User: The target is a CheW-like domain-containing protein from an unclassified Clostridium.

Target sequence: MNREKEGCRMEIETARELLCFSSDGAYYAVDFLDIVEICIHIRLQFVPRQPEHFCGVFYYKGMIVPVVRLGGRREEMPDGNATVLVVKGKPDLFGILLPGSPWMESVEEKHLAKDHSGAVIPERWAAKGIYWKHDRMICLLDIDRSKEMLSADVRI

Starting minibinder: MNKEKTYVRKDENGELLFRLVKLDENGEIIDDITLTLEELVSVYTIFNSIETLEEVLSEAEIEEEQ

Here is the predicted structure of the unmutated complex.
């Protein structure tokens, strides 16, 4: 018995703007609504006794912003030339060190595949799901949950 | 590794300023940042534990004129 459904209930088509980047051969995105600003030519300053994923800090509009990397083994940072994605990580801001040139994609929110078991999600990061765009699997990061996970690696 | 030190001083208003320094192998300062107490707490509590902050505070040395 086959029932074919034509037409679907399309009450609202909500576009989602993504800032995308590649890291270690995989594709990731951050929802533009989670982004405060992309800061370029940033000189990160060292702060001692930080977790391994911590890259440093910088001042953003009078506030000190800690910056983390997506992967744990990035050691190649240009002097005074970091690109930092400042995001809303409740209740505080934090930065994500972008490893390369980002680009924008527009997707439909409804096309988010919430089962992300096949995605490569970096250690200490969480995903909201996957978008497929231009034959690329793009993992949408969950900024709030990732902030919690990044914090959970800090112990006595 | 002895690549870092923390110094504390008071500014002209009596508020604490913490100078975090990075040292090279010869003990020369190669980088530093000065943070207020509020900034120090913020940096060490977002991705760190209160215990790490307490260690940094307990090891801070009064900064003297050189």
């Amino acid at each position: 018995m086959n029932r074919e459904k034509e037409g679907c209930r399309m009450e609202i088509e909500t576009a989602r703007e993504l800032l995308c980047f590649s890291s270690d051969g995989a594709y990731y995105a951050v929802d533009f609504l989670d982004i405060v600003e992309i800061c370029i030519h940033i000189r990160l300053q060292f702060v001692p006794r930080q977790p391994e994923h911590f890259c440093g800090v910088f001042y953003y509009k009078g506030m000190i912003v800690p910056v983390v990397r997506l992967g744990g083994r990035r050691e190649e940072m240009p002097d005074g030339n970091a690109t930092v994605l400042v995001v809303k990580g409740k209740p505080d801001l934090f930065g994500i060190l972008l490893p390369g040139s980002p680009w924008m994609e527009s997707v439909e929110e409804k096309h988010l595949a919430k089962d992300h078991s096949g995605a490569v999600i970096p250690e200490r990061w969480a995903a909201k799901g996957i978008y497929w765009k231009h034959d690329r699997m793009i993992c949408l990061l969950d900024i709030d949950r990732s902030k919690e996970m990044l914090s959970a690696d800090v112990r006595i | 590794m002895n690549k870092e030190k923390t110094y504390v001083r008071k500014d002209e208003n009596g508020e604490l300023l913490f100078r975090l320094v990075k040292l090279d192998e010869n003990g020369e300062i190669i980088d530093d940042i000065t943070l207020t107490l509020e900034e120090l707490v913020s940096v060490y509590t977002i991705f760190n534990s209160i215990e790490t902050l307490e260690e940094v505070l307990s090891e801070a040395e009064i900064e003297e004129e050189q």

Model: Every structure and binding outcome here is a prediction from models of the two proteins together, not a measurement.

User: The first step changes the binder by E4H, D31V, F47Y and N48G. On the target, Glu4 touches Pro48, Asp31 grazes Gln45 and Phe46, Phe47 lies against Pro66, Val68, Phe94 and Leu150, and Asn48 hydrogen-bonds to Gln50. What happens?

Model: Predicted affinity holds steady, so the starting sequence remains the working design. His4 meets target Arg49, Val31 rests on Phe46 and Pro48, and Tyr47 contacts Phe54, Pro66 and Phe94, while Gly48 loses the hydrogen bond. Gains and losses may cancel.

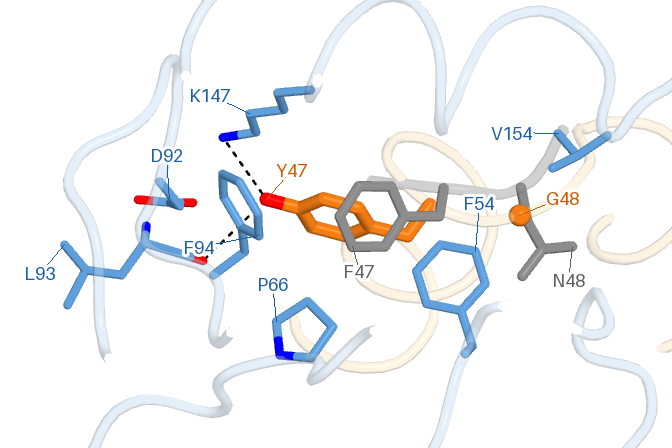
F47Y and N48G near target Phe54, Pro66 and Phe94, with old side chains gray, new ones orange and target residues blue. Here and below, any dashes link polar atoms that lie close in one sampled model; the text counts only contacts that most of the models share.

User: Next come I33V, Y44M, I46D and S49I. Ile33 touches target Gln45, Tyr44 covers Val47, Pro48 and Gln50, Ile46 meets Pro66 and Asp92, and Ser49 touches Val154.

Model: Computed binding goes down sharply, and the binder has no reliable placement. Putting a negative charge beside target Asp92 and removing the tyrosine ring are both plausible causes.

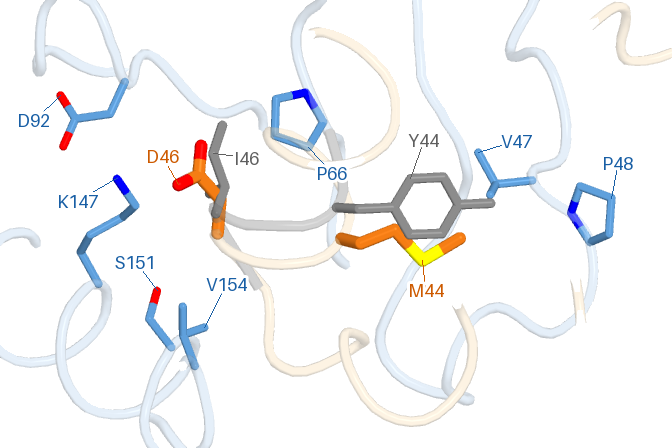
I46D and Y44M near target Val47, Pro48, Pro66 and Asp92.

User: What about Y44P with S49Y? Tyr44, in the first helix, also hydrogen-bonds to the backbone of target Pro48, and the loop residue Ser49 contacts Val154.

Model: This ranks far lower, again without a dependable model of the complex. Proline removes the ring and its hydrogen bond and probably distorts the helix, though the bulky Tyr49 may contribute.

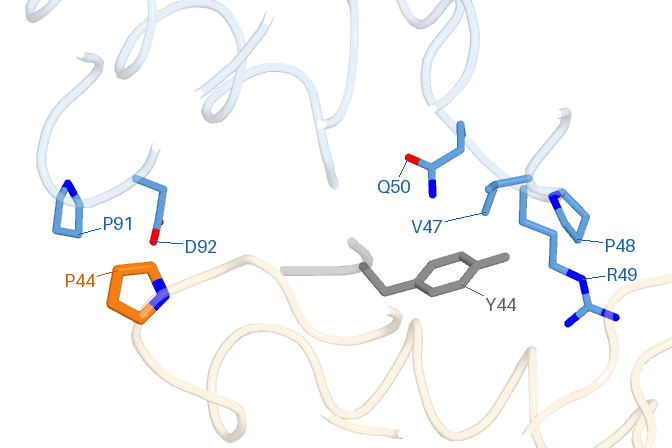
Y44P laid onto the earlier design's pose, near target Val47, Pro48 and Gln50.

User: And N13K with E54D? Neither Asn13, in a loop, nor Glu54, in the second helix, keeps contact with the target.

Model: Computed binding is essentially unchanged, and neither change is kept. The replacements also stay clear of the target, which probably explains it.

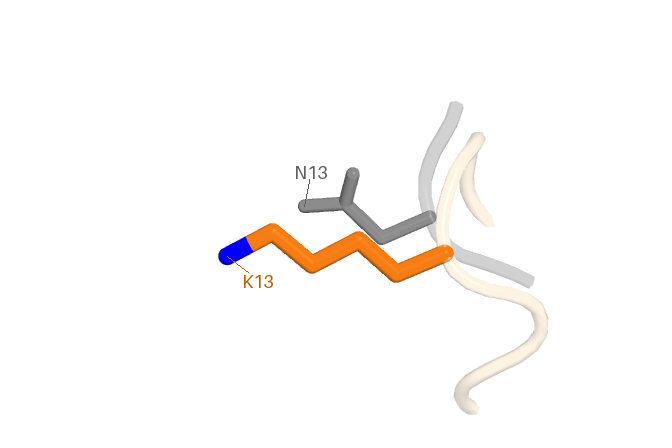
N13K, with no target residue close enough to draw.

User: How do I33V, I46L and E55M fare? Ile33 touches target Gln45, Ile46 sits on Pro66 and Asp92, and Glu55 forms a salt bridge with Arg49.

Model: The modelled interaction gets weaker. Val33 still touches target Gln45, and Leu46 meets Pro66 and Lys147. Met55 lies against Arg49 but cannot pair with its charge, a likely cost.

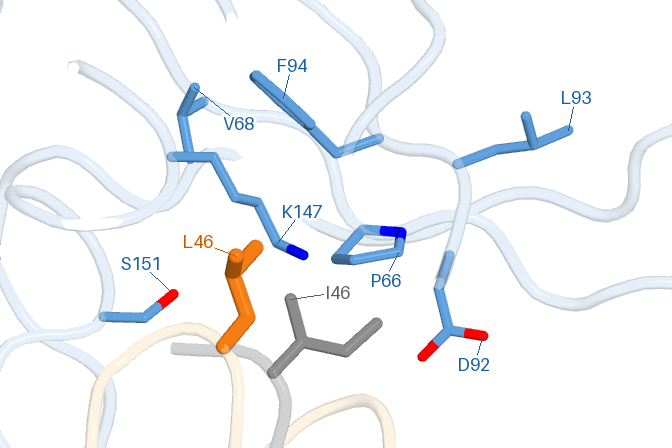
I46L near target Pro66, Phe94 and Lys147.

User: Now take L20N and I46F. Leu20, on the second strand, touches target Pro48, while Ile46 contacts Pro66 and Asp92.

Model: Predicted affinity rises, and this becomes the working design. Asn20 touches target Phe46 and Pro48. The binder's new Phe46 reaches target Pro66, Phe94 and Lys147, and its neighbor Phe47 shifts toward Gln50 and Pro51. The larger ring may fill this greasy patch better, although the step doesn't separate the two changes.

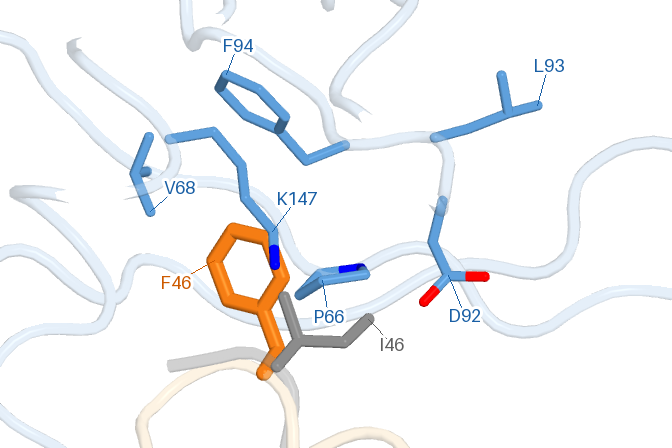
I46F near target Pro66, Phe94 and Lys147.

User: What of V21L, F46Q, F47Y and E59D? Val21 brushes target Phe46. The binder's Phe46 covers Pro66, Phe94 and Lys147, Phe47 touches Gln50, Pro51, Phe54 and Val68, and Glu59 pairs with Arg49.

Model: The modelled interface deteriorates badly. Leu21 still makes little contact, Asp59 keeps the salt bridge, and Tyr47 lies on target Phe54, Pro66, Val68 and Leu150. Gln46 hydrogen-bonds to Lys147 but leaves Pro66 and Phe94, probably a poor trade for nonpolar packing.

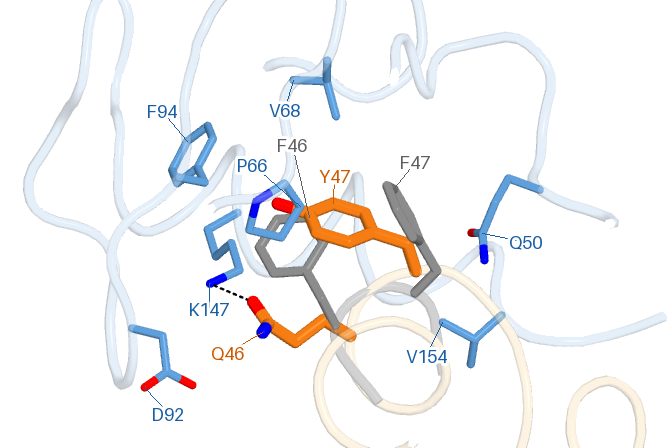
F47Y and F46Q near target Pro66, Val68, Phe94 and Lys147.

User: Suppose F47Q is the only change, replacing the ring that rests on target Gln50, Pro51, Phe54 and Val68.

Model: Predicted affinity falls steeply. Gln47 hydrogen-bonds to target Gln50 and still touches Pro51 and Phe54, but loses Val68. The site seems to need a large hydrophobic group more than a hydrogen bond.

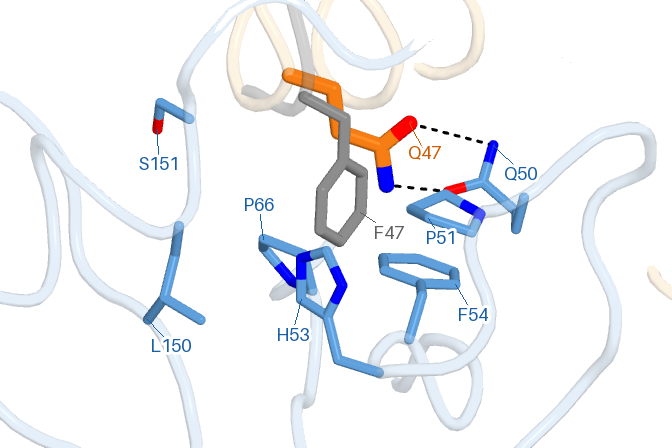
F47Q near target Gln50, Pro51 and Phe54.

User: Then N20L and K22L? Both old residues touch target Phe46, and Asn20 also meets Pro48.

Model: The variant ranks about level and is set aside. Leu20 touches only target Pro48, while Leu22 stays on Phe46. Restoring Leu20 at no net cost hints that I46F drove the earlier gain, though K22L clouds the comparison.

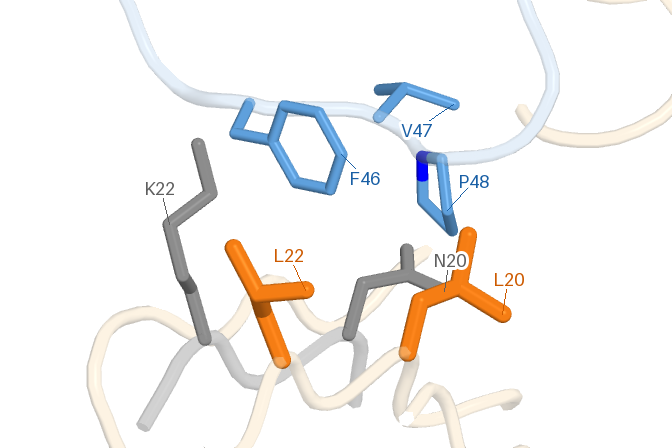
N20L and K22L near target Phe46, Val47 and Pro48.

User: What does I33D do? Ile33 sits on the third strand, against target Gln45.

Model: Computed binding goes up, and Asp33 joins the working design. It keeps the Gln45 contact, forms a salt bridge with target Arg43 and hydrogen-bonds to the backbone of target Phe46. A carboxylate apparently suits this polar edge, even though binder Asp31 and Asp32 lose their hydrogen bonds to the target.

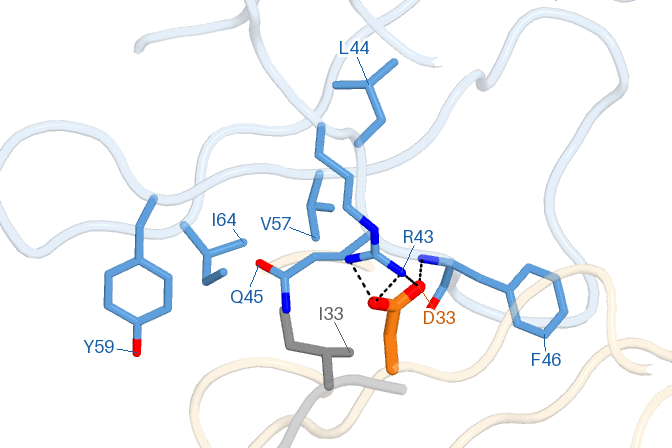
I33D near target Arg43, Gln45 and Phe46.

User: And K22L alone? Lys22 lies on target Phe46, close to the like charge of Arg74.

Model: It ranks lower. Leu22 keeps the contact with target Phe46 and removes the possible repulsion, so the contacts don't explain the decline.

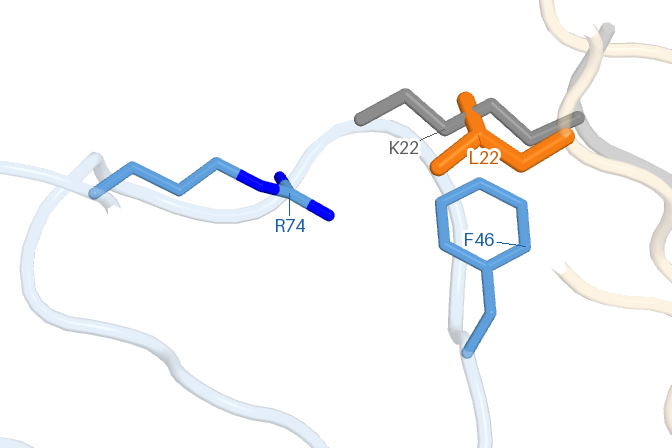
K22L near target Phe46 and Arg74.

User: Consider L35E, L40W, N48T and E59Y. Leu35 and Leu40 both skim target Val47, Asn48 now hydrogen-bonds to the Ser151 backbone, and Glu59 pairs with Arg49.

Model: Computed binding goes far down, with no trustworthy arrangement of the complex. The changes put charge and bulk beside a nonpolar surface and remove a salt bridge, and any of these could be responsible.

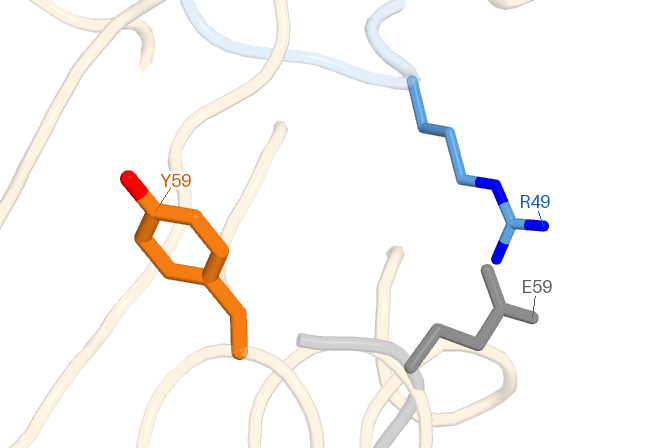
E59Y laid onto the earlier design's pose, near target Arg49.

User: How about V56T? Val56, in the second helix, nestles against target Pro48 and Arg49.

Model: The modelled interaction gets much weaker. Thr56 hardly reaches either residue, and binder Asn48 loses its hydrogen bond to target Ser151. In this setting, swapping a methyl for a hydroxyl seems to loosen the packing without adding a bond in return.

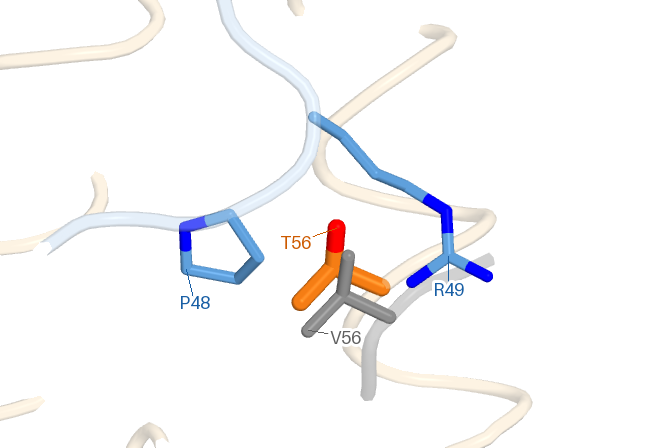
V56T near target Pro48 and Arg49.

User: The next step has D33N, V43I, F46L and E55Q. Asp33 pairs with target Arg43 and Glu55 with Arg49. Val43 touches Val47, Phe54 and Val57, and the binder's Phe46 covers Pro66, Phe94 and Lys147.

Model: Predicted affinity falls a long way. Both salt bridges vanish, Ile43 trades target Phe54 for Ile64, and Leu46 loses Phe94 and the backbone hydrogen bond to Ser151. These losses probably add up.

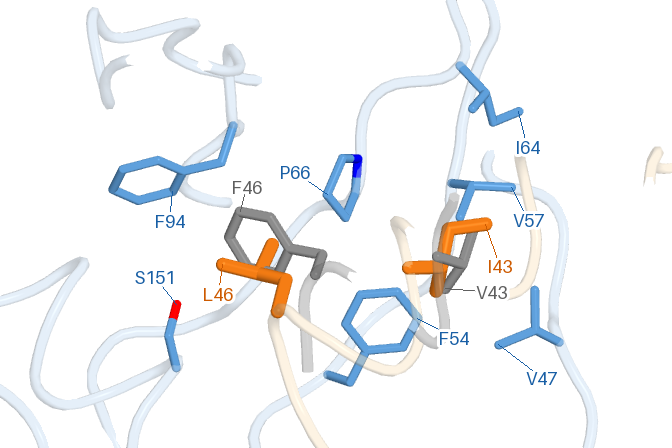
F46L and V43I near target Phe54, Val57, Pro66 and Phe94.

User: What follows from E4S, K22L, D31S and T52A? Glu4, Lys22 and Asp31 all touch target Phe46. Glu4 also hydrogen-bonds to the backbone of Arg49, a residue that Thr52 leans on.

Model: The modelled interface improves, and all four enter the working design. Ser4 stays on target Phe46, Leu22 and Ser31 touch both Phe46 and Met77, and Ser31 hydrogen-bonds to the Phe46 backbone. Ala52 only grazes Arg49. Uncharged residues may fit better around that ring and the methionine. Leu22 did not reach Met77 when changed alone, so its value may depend on its neighbors.

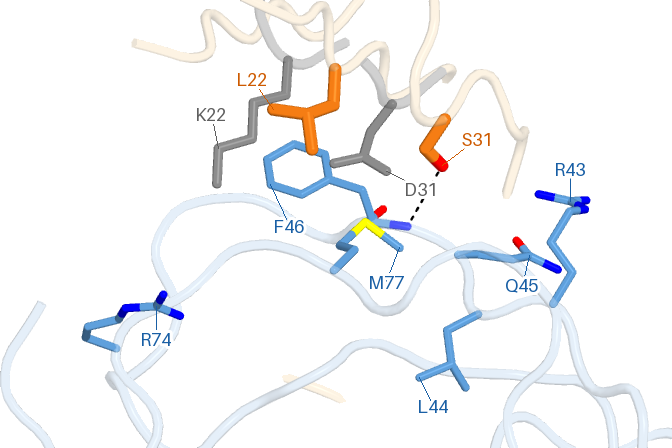
D31S and K22L near target Phe46, Arg74 and Met77.

User: And M1G? Met1, at the binder's tip, has no lasting contact with the target.

Model: Predicted affinity stays about the same, and Met1 is retained. Gly1 makes no steady contact either, so little effect is expected.

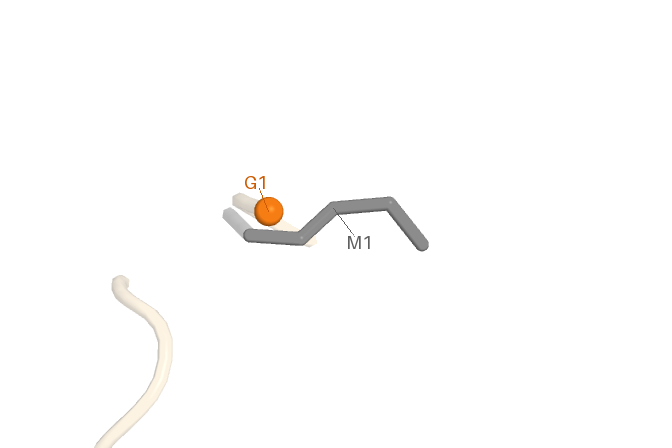
M1G, with no target residue within drawing range.

User: What about D33N, N48Q and V56T? Asp33 pairs with target Arg43, Asn48 hydrogen-bonds to the Ser151 backbone, and Val56 rests on Pro48 and Arg49.

Model: This ranks much lower. Thr56 touches target Pro48 and hydrogen-bonds to Arg49, but Gln48 merely touches Ser151. Asn33 bonds to the backbone of target Phe46 and loses the salt bridge. The missing links to Arg43 and Ser151 may outweigh the new ones.

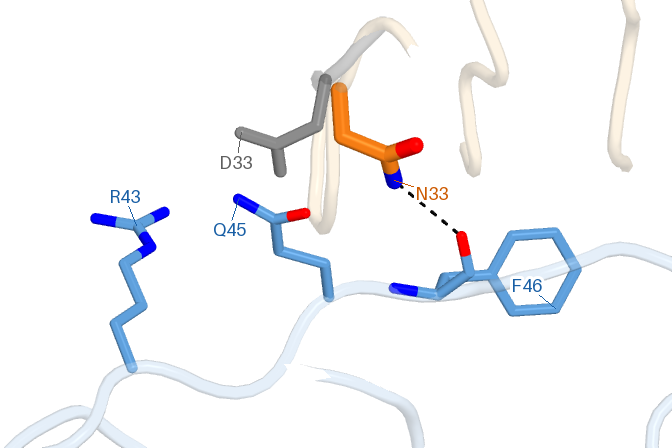
D33N near target Arg43, Gln45 and Phe46.

User: How do E39Q, L40R and F46P compare? Glu39 hydrogen-bonds to target Tyr59 and touches Ile64, Leu40 skims Val47, and the binder's Phe46 sits on Pro66, Phe94 and Lys147.

Model: Computed binding goes down drastically, and the model finds no convincing position for the binder. Proline removes a central ring and may bend the helix, while Arg40 brings charge toward a nonpolar patch. Their effects cannot be separated.

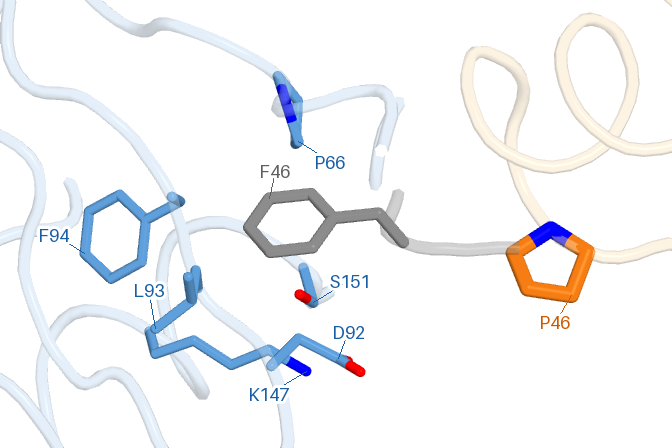
F46P laid onto the earlier design's pose, near target Pro66, Phe94 and Lys147.

User: And I50P, V56T and L57I? All lie in the second helix, where Val56 touches target Pro48 and Arg49, while Ile50 and Leu57 make no steady contact.

Model: The modelled interaction gets stronger, and all three are kept. Thr56 hydrogen-bonds to target Arg49, while Pro50 and Ile57 stay off the target. Proline is often tolerated at the start of a helix, and these two may reposition it to suit threonine. That is uncertain, since V56T alone ranks far lower and the same hydrogen bond appears in a much poorer variant.

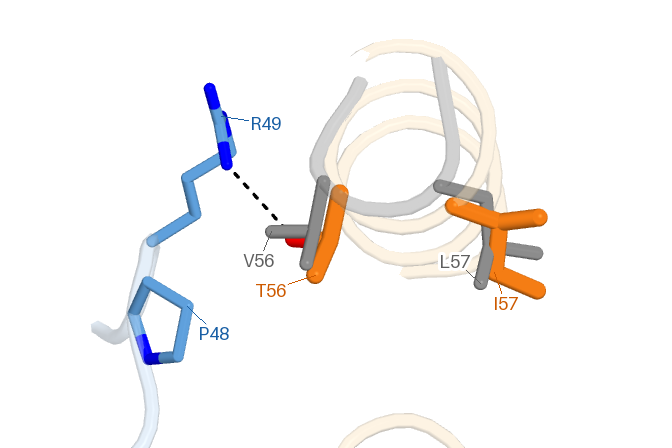
V56T and L57I near target Pro48 and Arg49.

User: Which design ranks highest overall, and what does this target want?

Model: That latest working design does, ranking far above the start with a confidently predicted interface. It carries E4S, L20N, K22L, D31S, I33D, I46F, I50P, T52A, V56T and L57I.

Final sequence: MNKSKTYVRKDENGELLFRNVLLDENGEIISDDTLTLEELVSVYTFFNSPEALEETISEAEIEEEQ

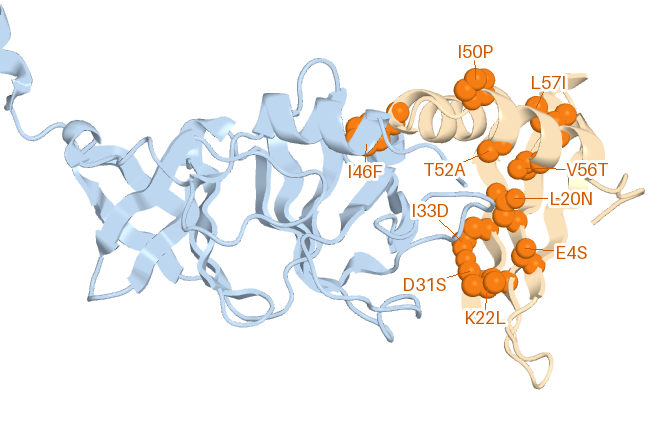
The whole final complex, with the target pale blue, the binder pale orange and side chains that differ from the start as orange spheres.

The predictions favor a hydrophobic center on the binder's first helix. Phe46 covers target Pro66, Phe94 and Lys147, and Phe47 covers Pro51, Phe54 and Val68. Beside them, Val43 and Tyr44 rest on target Val47, with Tyr44 also bonding to the Pro48 backbone.

Around that center, they favor acids facing the target's arginines: Asp33 for Arg43, and Glu55 and Glu59 for Arg49. Binder Glu39 and Asn48 supply hydrogen bonds to target Tyr59 and Ser151. On the binder's strands, uncharged Ser4, Leu22 and Ser31 appear to suit target Phe46 and nearby Met77, though they are supported only as part of a group.

The predictions argue against glutamine at binder position 47 and, from combined changes, against polar residues at 46, proline within the first helix and neutralizing the acids that pair with arginine. Leu22 and Thr56 each lower predicted affinity alone, so they are favored only alongside their accompanying changes.